Interviewer: A tryptophan on a strand, with a valine, a serine and an arginine nearby, marks this site on a YoeB family toxin from a Loigolactobacillus type II toxin-antitoxin system.

The target sequence is: MGNFKVLEHHSITKQRTKLAQAQLLNIYEHILDQLADNPFTQNYQMELLEPRNKRPKTYSMRINNQHRVVYTVDKATKTVRVWSAWTHYEKTVKQLKQ

The starting design, an 86-residue minibinder, is: MNNFERELAEELAELAREFRRLEMALMRLLRRFRGGNGTFSDAEQREFRRLIRMLGLVRDDMEDVLRMMRDYRDITDPADSKERNQ

Predicted starting complex, target first:
Amino acid sequence: MGNFKVLEHHSITKQRTKLAQAQLLNIYEHILDQLADNPFTQNYQMELLEPRNKRPKTYSMRINNQHRVVYTVDKATKTVRVWSAWTHYEKTVKQLKQ
Amino acid sequence: MNNFERELAEELAELAREFRRLEMALMRLLRRFRGGNGTFSDAEQREFRRLIRMLGLVRDDMEDVLRMMRDYRDITDPADSKERNQ
């Protein structure tokens, strides 16, 4: 087991500001803590995003119904890379359905 | 392509549509300049600066999405990424 190194893609900086303004930064940081401890647990409605590729697999953990933390895990280096935590297109999809 | 990659592509498409909308607004403003006295009013100058600023912000966001797509591809599918970087 052991702790994983969590690396945020540099685009997360802008997303953290948006998360804070939406009062979601605390749950985001709790998800990062979970990723550092064990990125494979089923907490936060964890999902495997398939059938993208063989390695590394891509997962998500939900912040809420609109936003999710998308991450990959490299077991050999014990590294979790966080790619996104803010989903702009979901507002657009809702509008298109109306 | 997985769900995340589709999300990034949709976001890029939405940003491109916004860029076009702002560009068209800028062209409408410039047509008034050419059709008028050759000077912008103070209000038109403010609108011109606003449109240029917004175009820059949208361009920056598009570049961020493209970089994320590239960086993600580099990690999840290295063979594809070599083709794009050469």

How does it sit?

Designer: Two helices meet the target. All structures and binding outcomes here are computed, not measured. Each mutant is built on the best design so far, the incumbent, and compared with it.

Interviewer: Suppose Asn3→Lys is present. Does the binder become a poorer one?

Designer: No, it is predicted to be about as good as before. Asn3, in the first helix, only grazes the target's Arg68, and lysine finds no lasting partner. The binder's Glu11 gains a hydrogen bond to the backbone of the target's His88, with no evident benefit. The starting design remains the incumbent.

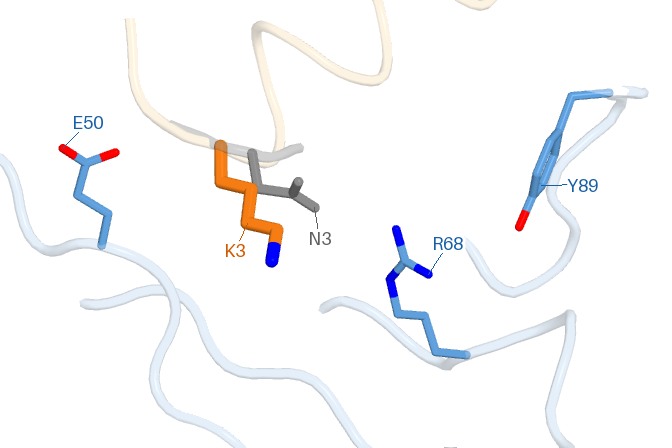
Asn3→Lys is shown with target Glu50, Arg68 and Tyr89, with the old side chain gray, the new one orange and target residues blue. These views use one predicted model apiece and draw its polar contacts as dashes; the text follows the consensus of the predictions, so the two can differ.

Interviewer: Does the Glu11→Lys mutant bind more tightly than the incumbent?

Designer: No, predicted binding is essentially unchanged. Glu11, in the first helix, lies against the target's His88 and hydrogen-bonds to it. Lysine keeps no stable contact, and the binder shifts position. That shift may offset the loss, but the contacts don't settle it.

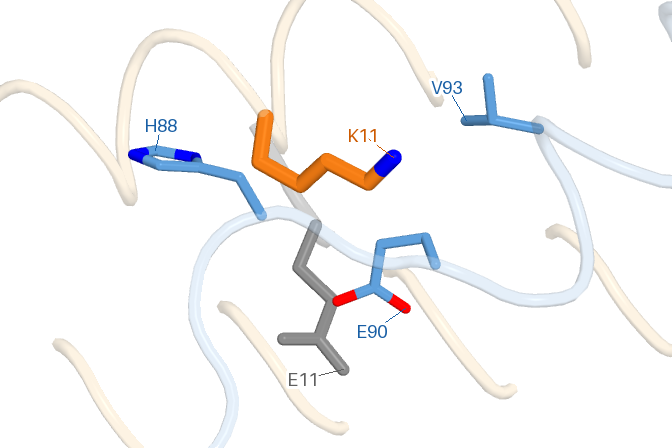
Glu11→Lys is shown with target His88, Glu90 and Val93.

Interviewer: True or false: Glu5→Gln/Glu7→Asn/Thr76→Val and the incumbent bind about equally?

Designer: True, by prediction. Position 5 holds no target contact either way. Asn7 gives up Glu7's salt bridge to the target's Arg68. In the second helix, Val76 skims the target's Arg55, Pro56, Thr58 and Thr72 as threonine does, and also brushes its Lys54. The salt bridge looks dispensable, though the substitutions could mask one another.

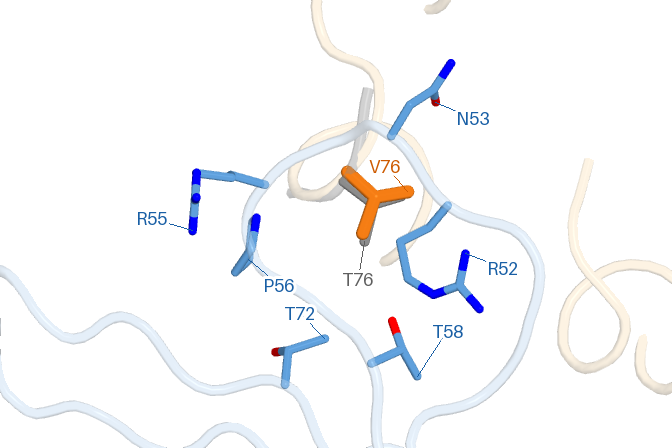
Thr76→Val is shown with target Arg52, Asn53, Arg55, Pro56, Thr58 and Thr72.

Interviewer: Does Phe4→Met/Glu7→Lys/Glu11→Ala lose grip on the target?

Designer: Yes, its modelled grip loosens, and no reliable bound arrangement emerges. In the incumbent, Phe4 nestles against the target's Val70, Trp83 and Ser84. This mutant removes that ring, puts a positive charge where glutamate pairs with the target's Arg68, and strips position 11 of its hydrogen-bonding group. No single substitution can be blamed.

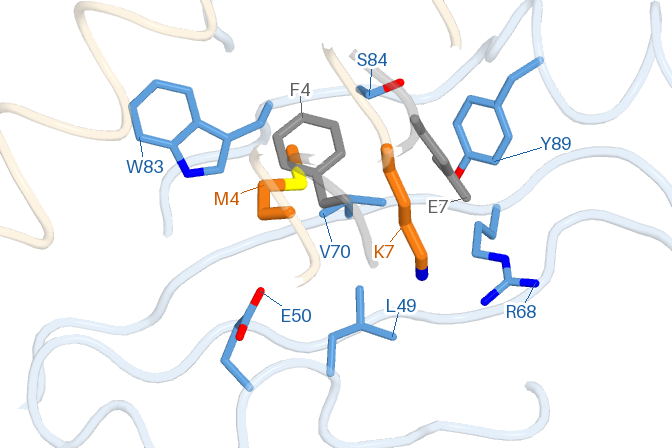
Phe4→Met/Glu7→Lys is shown with target Leu49, Glu50, Arg68, Val70, Trp83, Ser84 and Tyr89.

Interviewer: In what direction, if any, does Phe4→Val/Glu7→Tyr/Asp61→Trp move binding?

Designer: Downward, in the prediction. Besides shrinking position 4, it removes the acids that pair with the target's Arg68 and Lys14, the latter from the binder's second helix. The mutant's placement is too uncertain to read new contacts or separate the causes.

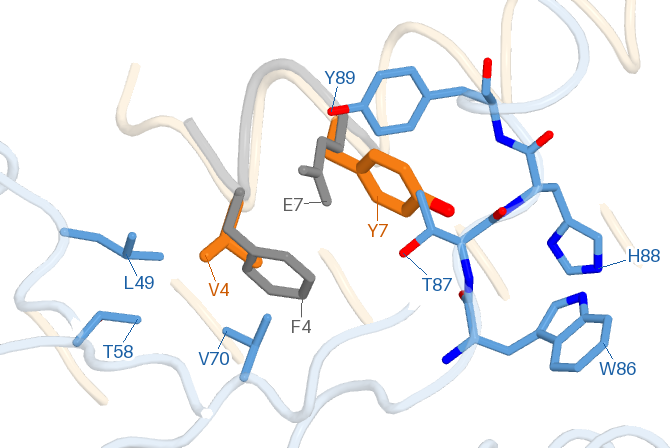
Phe4→Val/Glu7→Tyr, overlaid on the incumbent's pose, is shown with target Leu49, Thr58, Val70, Trp86, Thr87, His88 and Tyr89.

Interviewer: Suppose only Phe4→Val is present. Is that a poorer binder?

Designer: Yes, it is predicted to be poorer, with no dependable placement. Valine is hydrophobic but short and branched, so it probably cannot cover the target's Val70 and Trp83 as a phenyl ring does. This substitution could account for the previous result by itself.

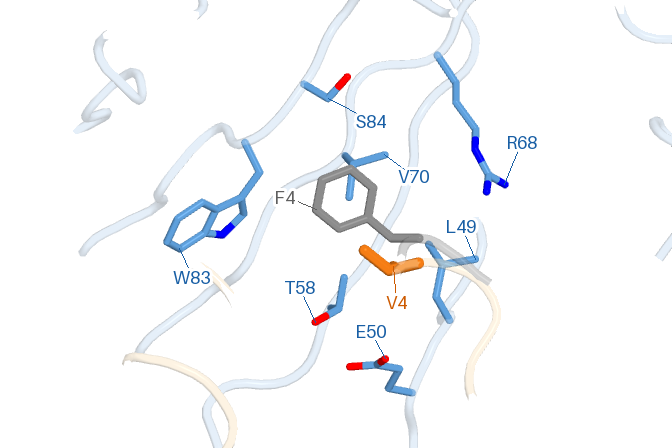
Phe4→Val is shown with target Leu49, Glu50, Thr58, Arg68, Val70, Trp83 and Ser84.

Interviewer: Does Asp71→Asn bind more tightly than the incumbent?

Designer: No, computed binding is weaker, and the docking becomes uncertain. Asp71, in the second helix, hydrogen-bonds to the target's His9 and rests against both that histidine and Trp83. Asparagine has nearly the same shape, so the negative charge, or the stronger hydrogen-bond acceptor it provides, seems to matter.

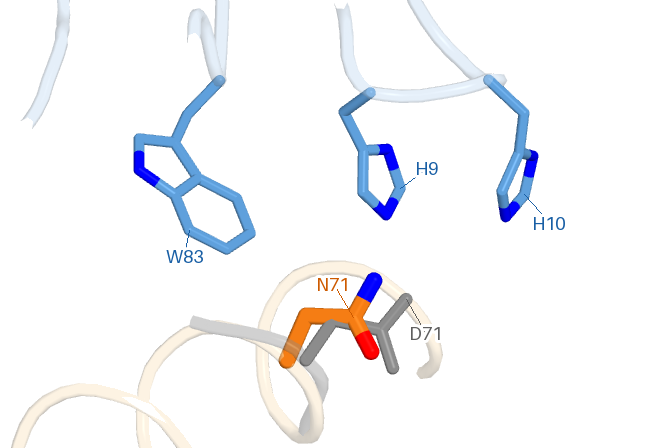
Asp71→Asn, overlaid on the incumbent's pose, is shown with target His9, His10 and Trp83.

Interviewer: My claim is that Arg73→Tyr and the incumbent bind about equally. True or false?

Designer: True, as modelled. The binder settles differently, but neither arginine nor tyrosine at this second-helix position engages the target consistently. An aromatic ring presumably adds little without a surface to lie on.

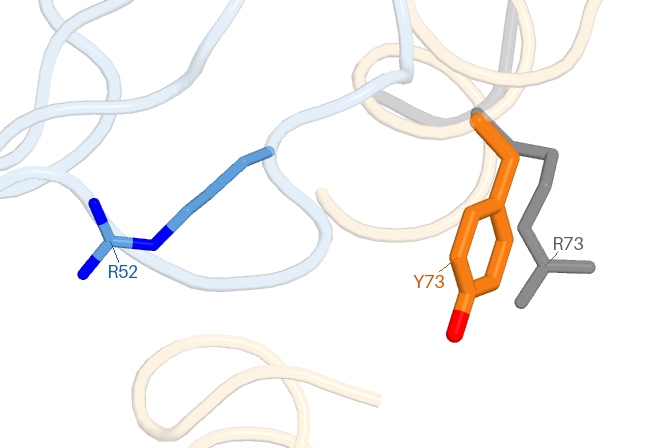
Arg73→Tyr is shown with target Arg52.

Interviewer: Does Phe4→Gln lose grip?

Designer: Yes, its grip is expected to loosen, and where it sits is unclear. Glutamine has reach, but its polar amide is probably a poor replacement for a flat hydrophobic ring against the target's Val70 and Trp83.

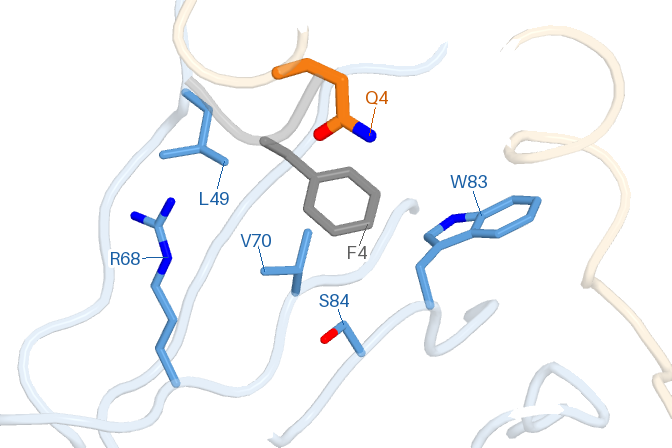
Phe4→Gln, overlaid on the incumbent's pose, is shown with target Leu49, Arg68, Val70, Trp83 and Ser84.

Interviewer: Which way, if any, does Phe4→Asn move binding?

Designer: Downward by prediction, again without a trustworthy complex. Asparagine is both small and polar. Taken with valine and glutamine, it suggests that this target patch needs size and hydrophobic surface together, and perhaps aromaticity itself.

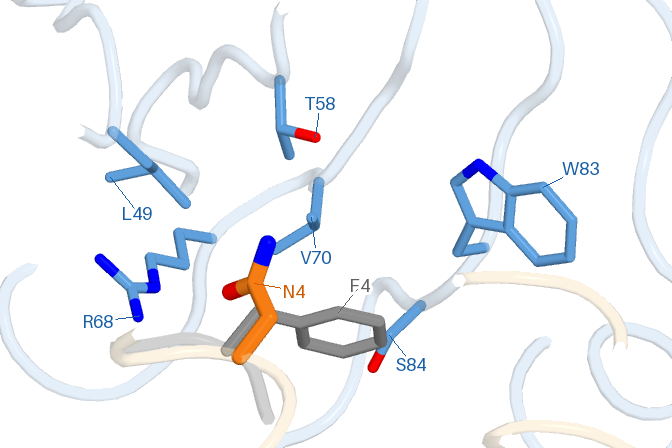
Phe4→Asn, overlaid on the incumbent's pose, is shown with target Leu49, Thr58, Arg68, Val70, Trp83 and Ser84.

Interviewer: Suppose we have Glu5→Asp/Asp61→Trp/Asp64→Trp. Does the binder get poorer?

Designer: Yes, the prediction is poorer, with no well-defined binding mode. Glu5 has no regular target partner, but Asp61 and Asp64 form salt bridges with Lys14 on a target helix. Bulky, uncharged tryptophans cannot replace that pairing and may crowd the helix, though none of these substitutions is isolated.

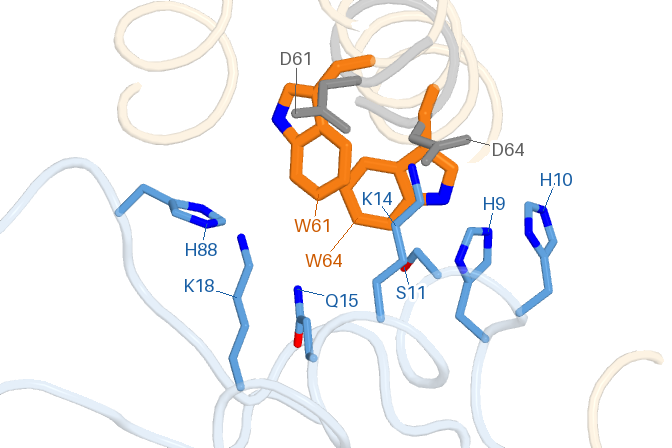
Asp61→Trp/Asp64→Trp, overlaid on the incumbent's pose, is shown with target His9, His10, Ser11, Lys14, Gln15, Lys18 and His88.

Interviewer: Does Met68→Tyr bind more tightly?

Designer: No, modelled binding is weaker, and its position on the target is doubtful. Met68, in the second helix, fits against the target's His9 and Trp83. A flexible methionine can adapt to those rings, whereas a broad, rigid tyrosine may not find room.

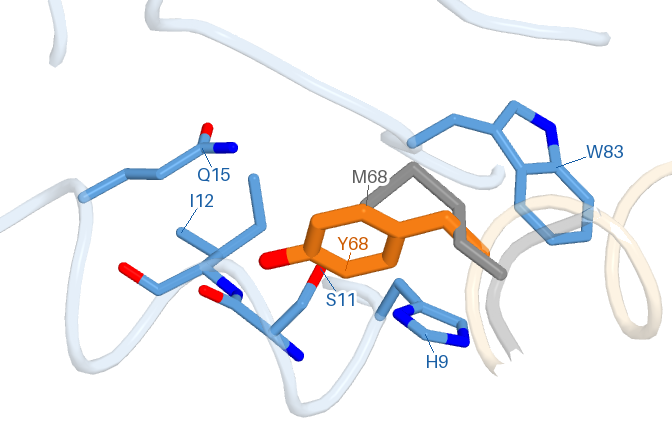
Met68→Tyr, overlaid on the incumbent's pose, is shown with target His9, Ser11, Ile12, Gln15 and Trp83.

Interviewer: True or false: Glu5→Gln alone binds about as well as the incumbent?

Designer: True, according to the prediction. Neither side chain holds on to the target. Elsewhere, the binder's Arg67 comes away from the target's His10 at no apparent cost. The incumbent is still the starting design.

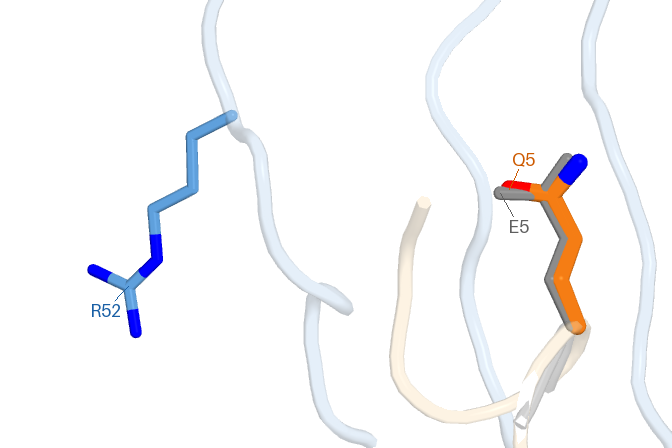
Glu5→Gln is shown with target Arg52.

Interviewer: Does Phe4→Leu/Arg67→Leu/Tyr72→Ser lose its hold?

Designer: Yes, its computed hold loosens, leaving no credible placement. Tyr72 lies against the target's Trp83 and hydrogen-bonds to its Thr58, and serine is probably too short for either job. The mutant also replaces Phe4's ring and the arginine touching the target's His10, so the cause is unresolved.

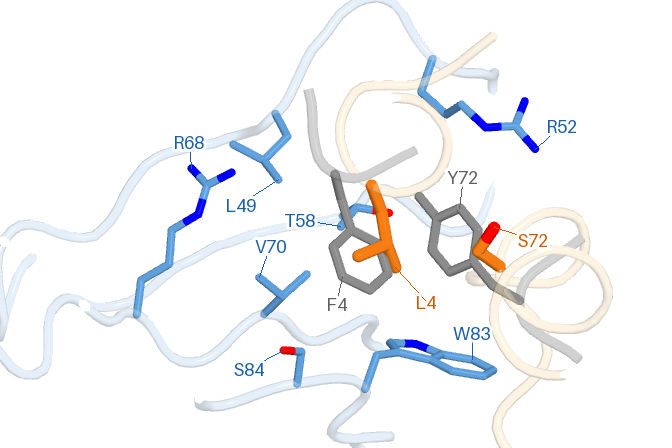
Phe4→Leu/Tyr72→Ser, overlaid on the incumbent's pose, is shown with target Leu49, Arg52, Thr58, Arg68, Val70, Trp83 and Ser84.

Interviewer: In what direction, if any, does Glu11→Gln move binding?

Designer: Upward, by prediction. Where glutamate engages only the target's His88, glutamine lies along its Thr87, His88 and Tyr89 and hydrogen-bonds to the His88 backbone. The binder's Met68 loses contact with the target's Trp83. Removing negative charge seems insufficient as an explanation, since lysine brings no gain. More likely a neutral amide, able to donate and accept hydrogen bonds, fits this loop better. This mutant becomes the incumbent.

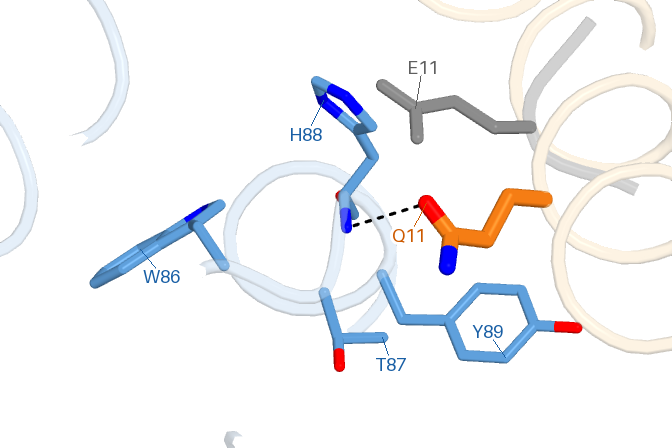
Glu11→Gln is shown with target Trp86, Thr87, His88 and Tyr89.

Interviewer: Suppose Ile75→Tyr is added. Does the binder become poorer?

Designer: No, it is predicted to be far better. Both side chains, in the second helix, touch the target's Pro56, Arg81 and Trp83, so the partners alone don't explain such a gain. A tyrosine ring plausibly covers them more fully, since aromatic faces suit proline, arginine and tryptophan. The binder's Met68 also picks up the target's Ser11. The new incumbent carries Gln11 and Tyr75.

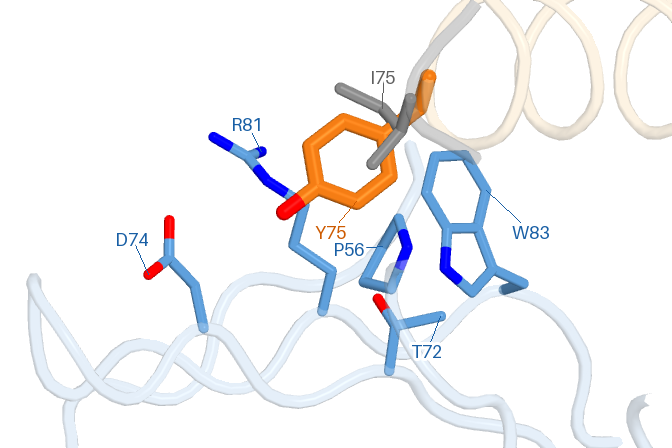
Ile75→Tyr is shown with target Pro56, Thr72, Asp74, Arg81 and Trp83.

Interviewer: Does Glu7→Ser/Arg67→Ser/Asn85→Ala bind more tightly than that incumbent?

Designer: Yes, it is predicted to bind more tightly. Ser7 gives up the salt bridge to the target's Arg68 and just brushes its Tyr89. Ser67 only skims the target's His9, His10 and Ser11, where arginine leans on His10. Loop position 85 stays out of contact, while the binder's Asp64 gains packing against the target's Ser11. Smaller side chains might let the helices seat better, but the contacts offer no clear explanation or individual credit. All three substitutions are kept.

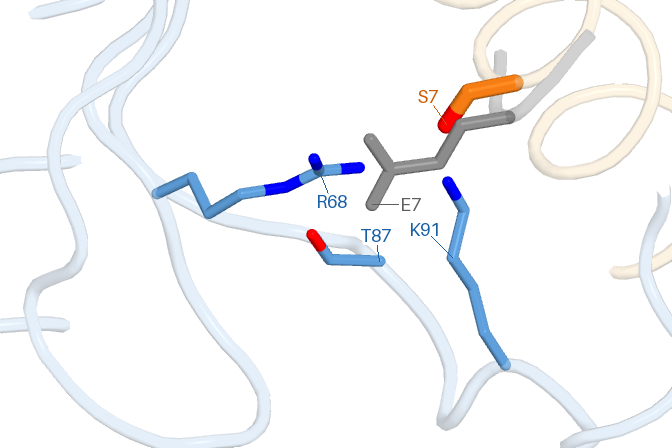
Glu7→Ser is shown with target Arg68, Thr87 and Lys91.

Interviewer: Which design is best overall?

Designer: The one carrying Glu7→Ser/Glu11→Gln/Arg67→Ser/Ile75→Tyr/Asn85→Ala. It is predicted to bind far better than the start, with a confidently modelled interface.

Its sequence is: MNNFERSLAEQLAELAREFRRLEMALMRLLRRFRGGNGTFSDAEQREFRRLIRMLGLVRDDMEDVLSMMRDYRDYTDPADSKERAQ

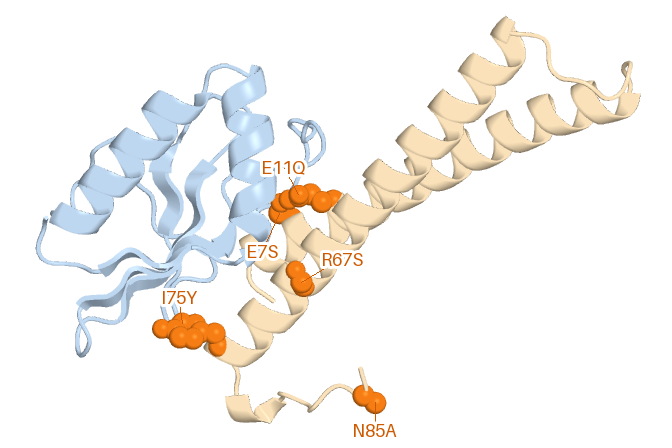
The final complex shows the target in pale blue and the binder in pale orange, with side chains that differ from the start as orange spheres.

Interviewer: So what does this target want from a binder?

Designer: The predictions favor aromatic rings around the target's Trp83. Binder Phe4 covers it along with target Val70 and Ser84. Binder Tyr72 also hydrogen-bonds to target Thr58, though its contribution is not tested alone. Binder Tyr75 spans target Pro56 and Arg81, hydrogen-bonding to the arginine in the final complex.

Nearby, they favor Asp71 and a flexible Met68 facing the target's His9, and Gln11 along the target's His88 loop. Acids at binder positions 61 and 64 pair with target Lys14, and Asp61 also reaches target Lys18, though evidence for needing them comes only from combined substitutions. Serines are accommodated at binder positions 7 and 67, and the single substitutions at 3, 5 and 73 make little difference.

The predictions argue against a small or polar residue at binder position 4, a neutral amide at 71, tyrosine at 68 and, less certainly, tryptophans in place of the acids facing the target's Lys14.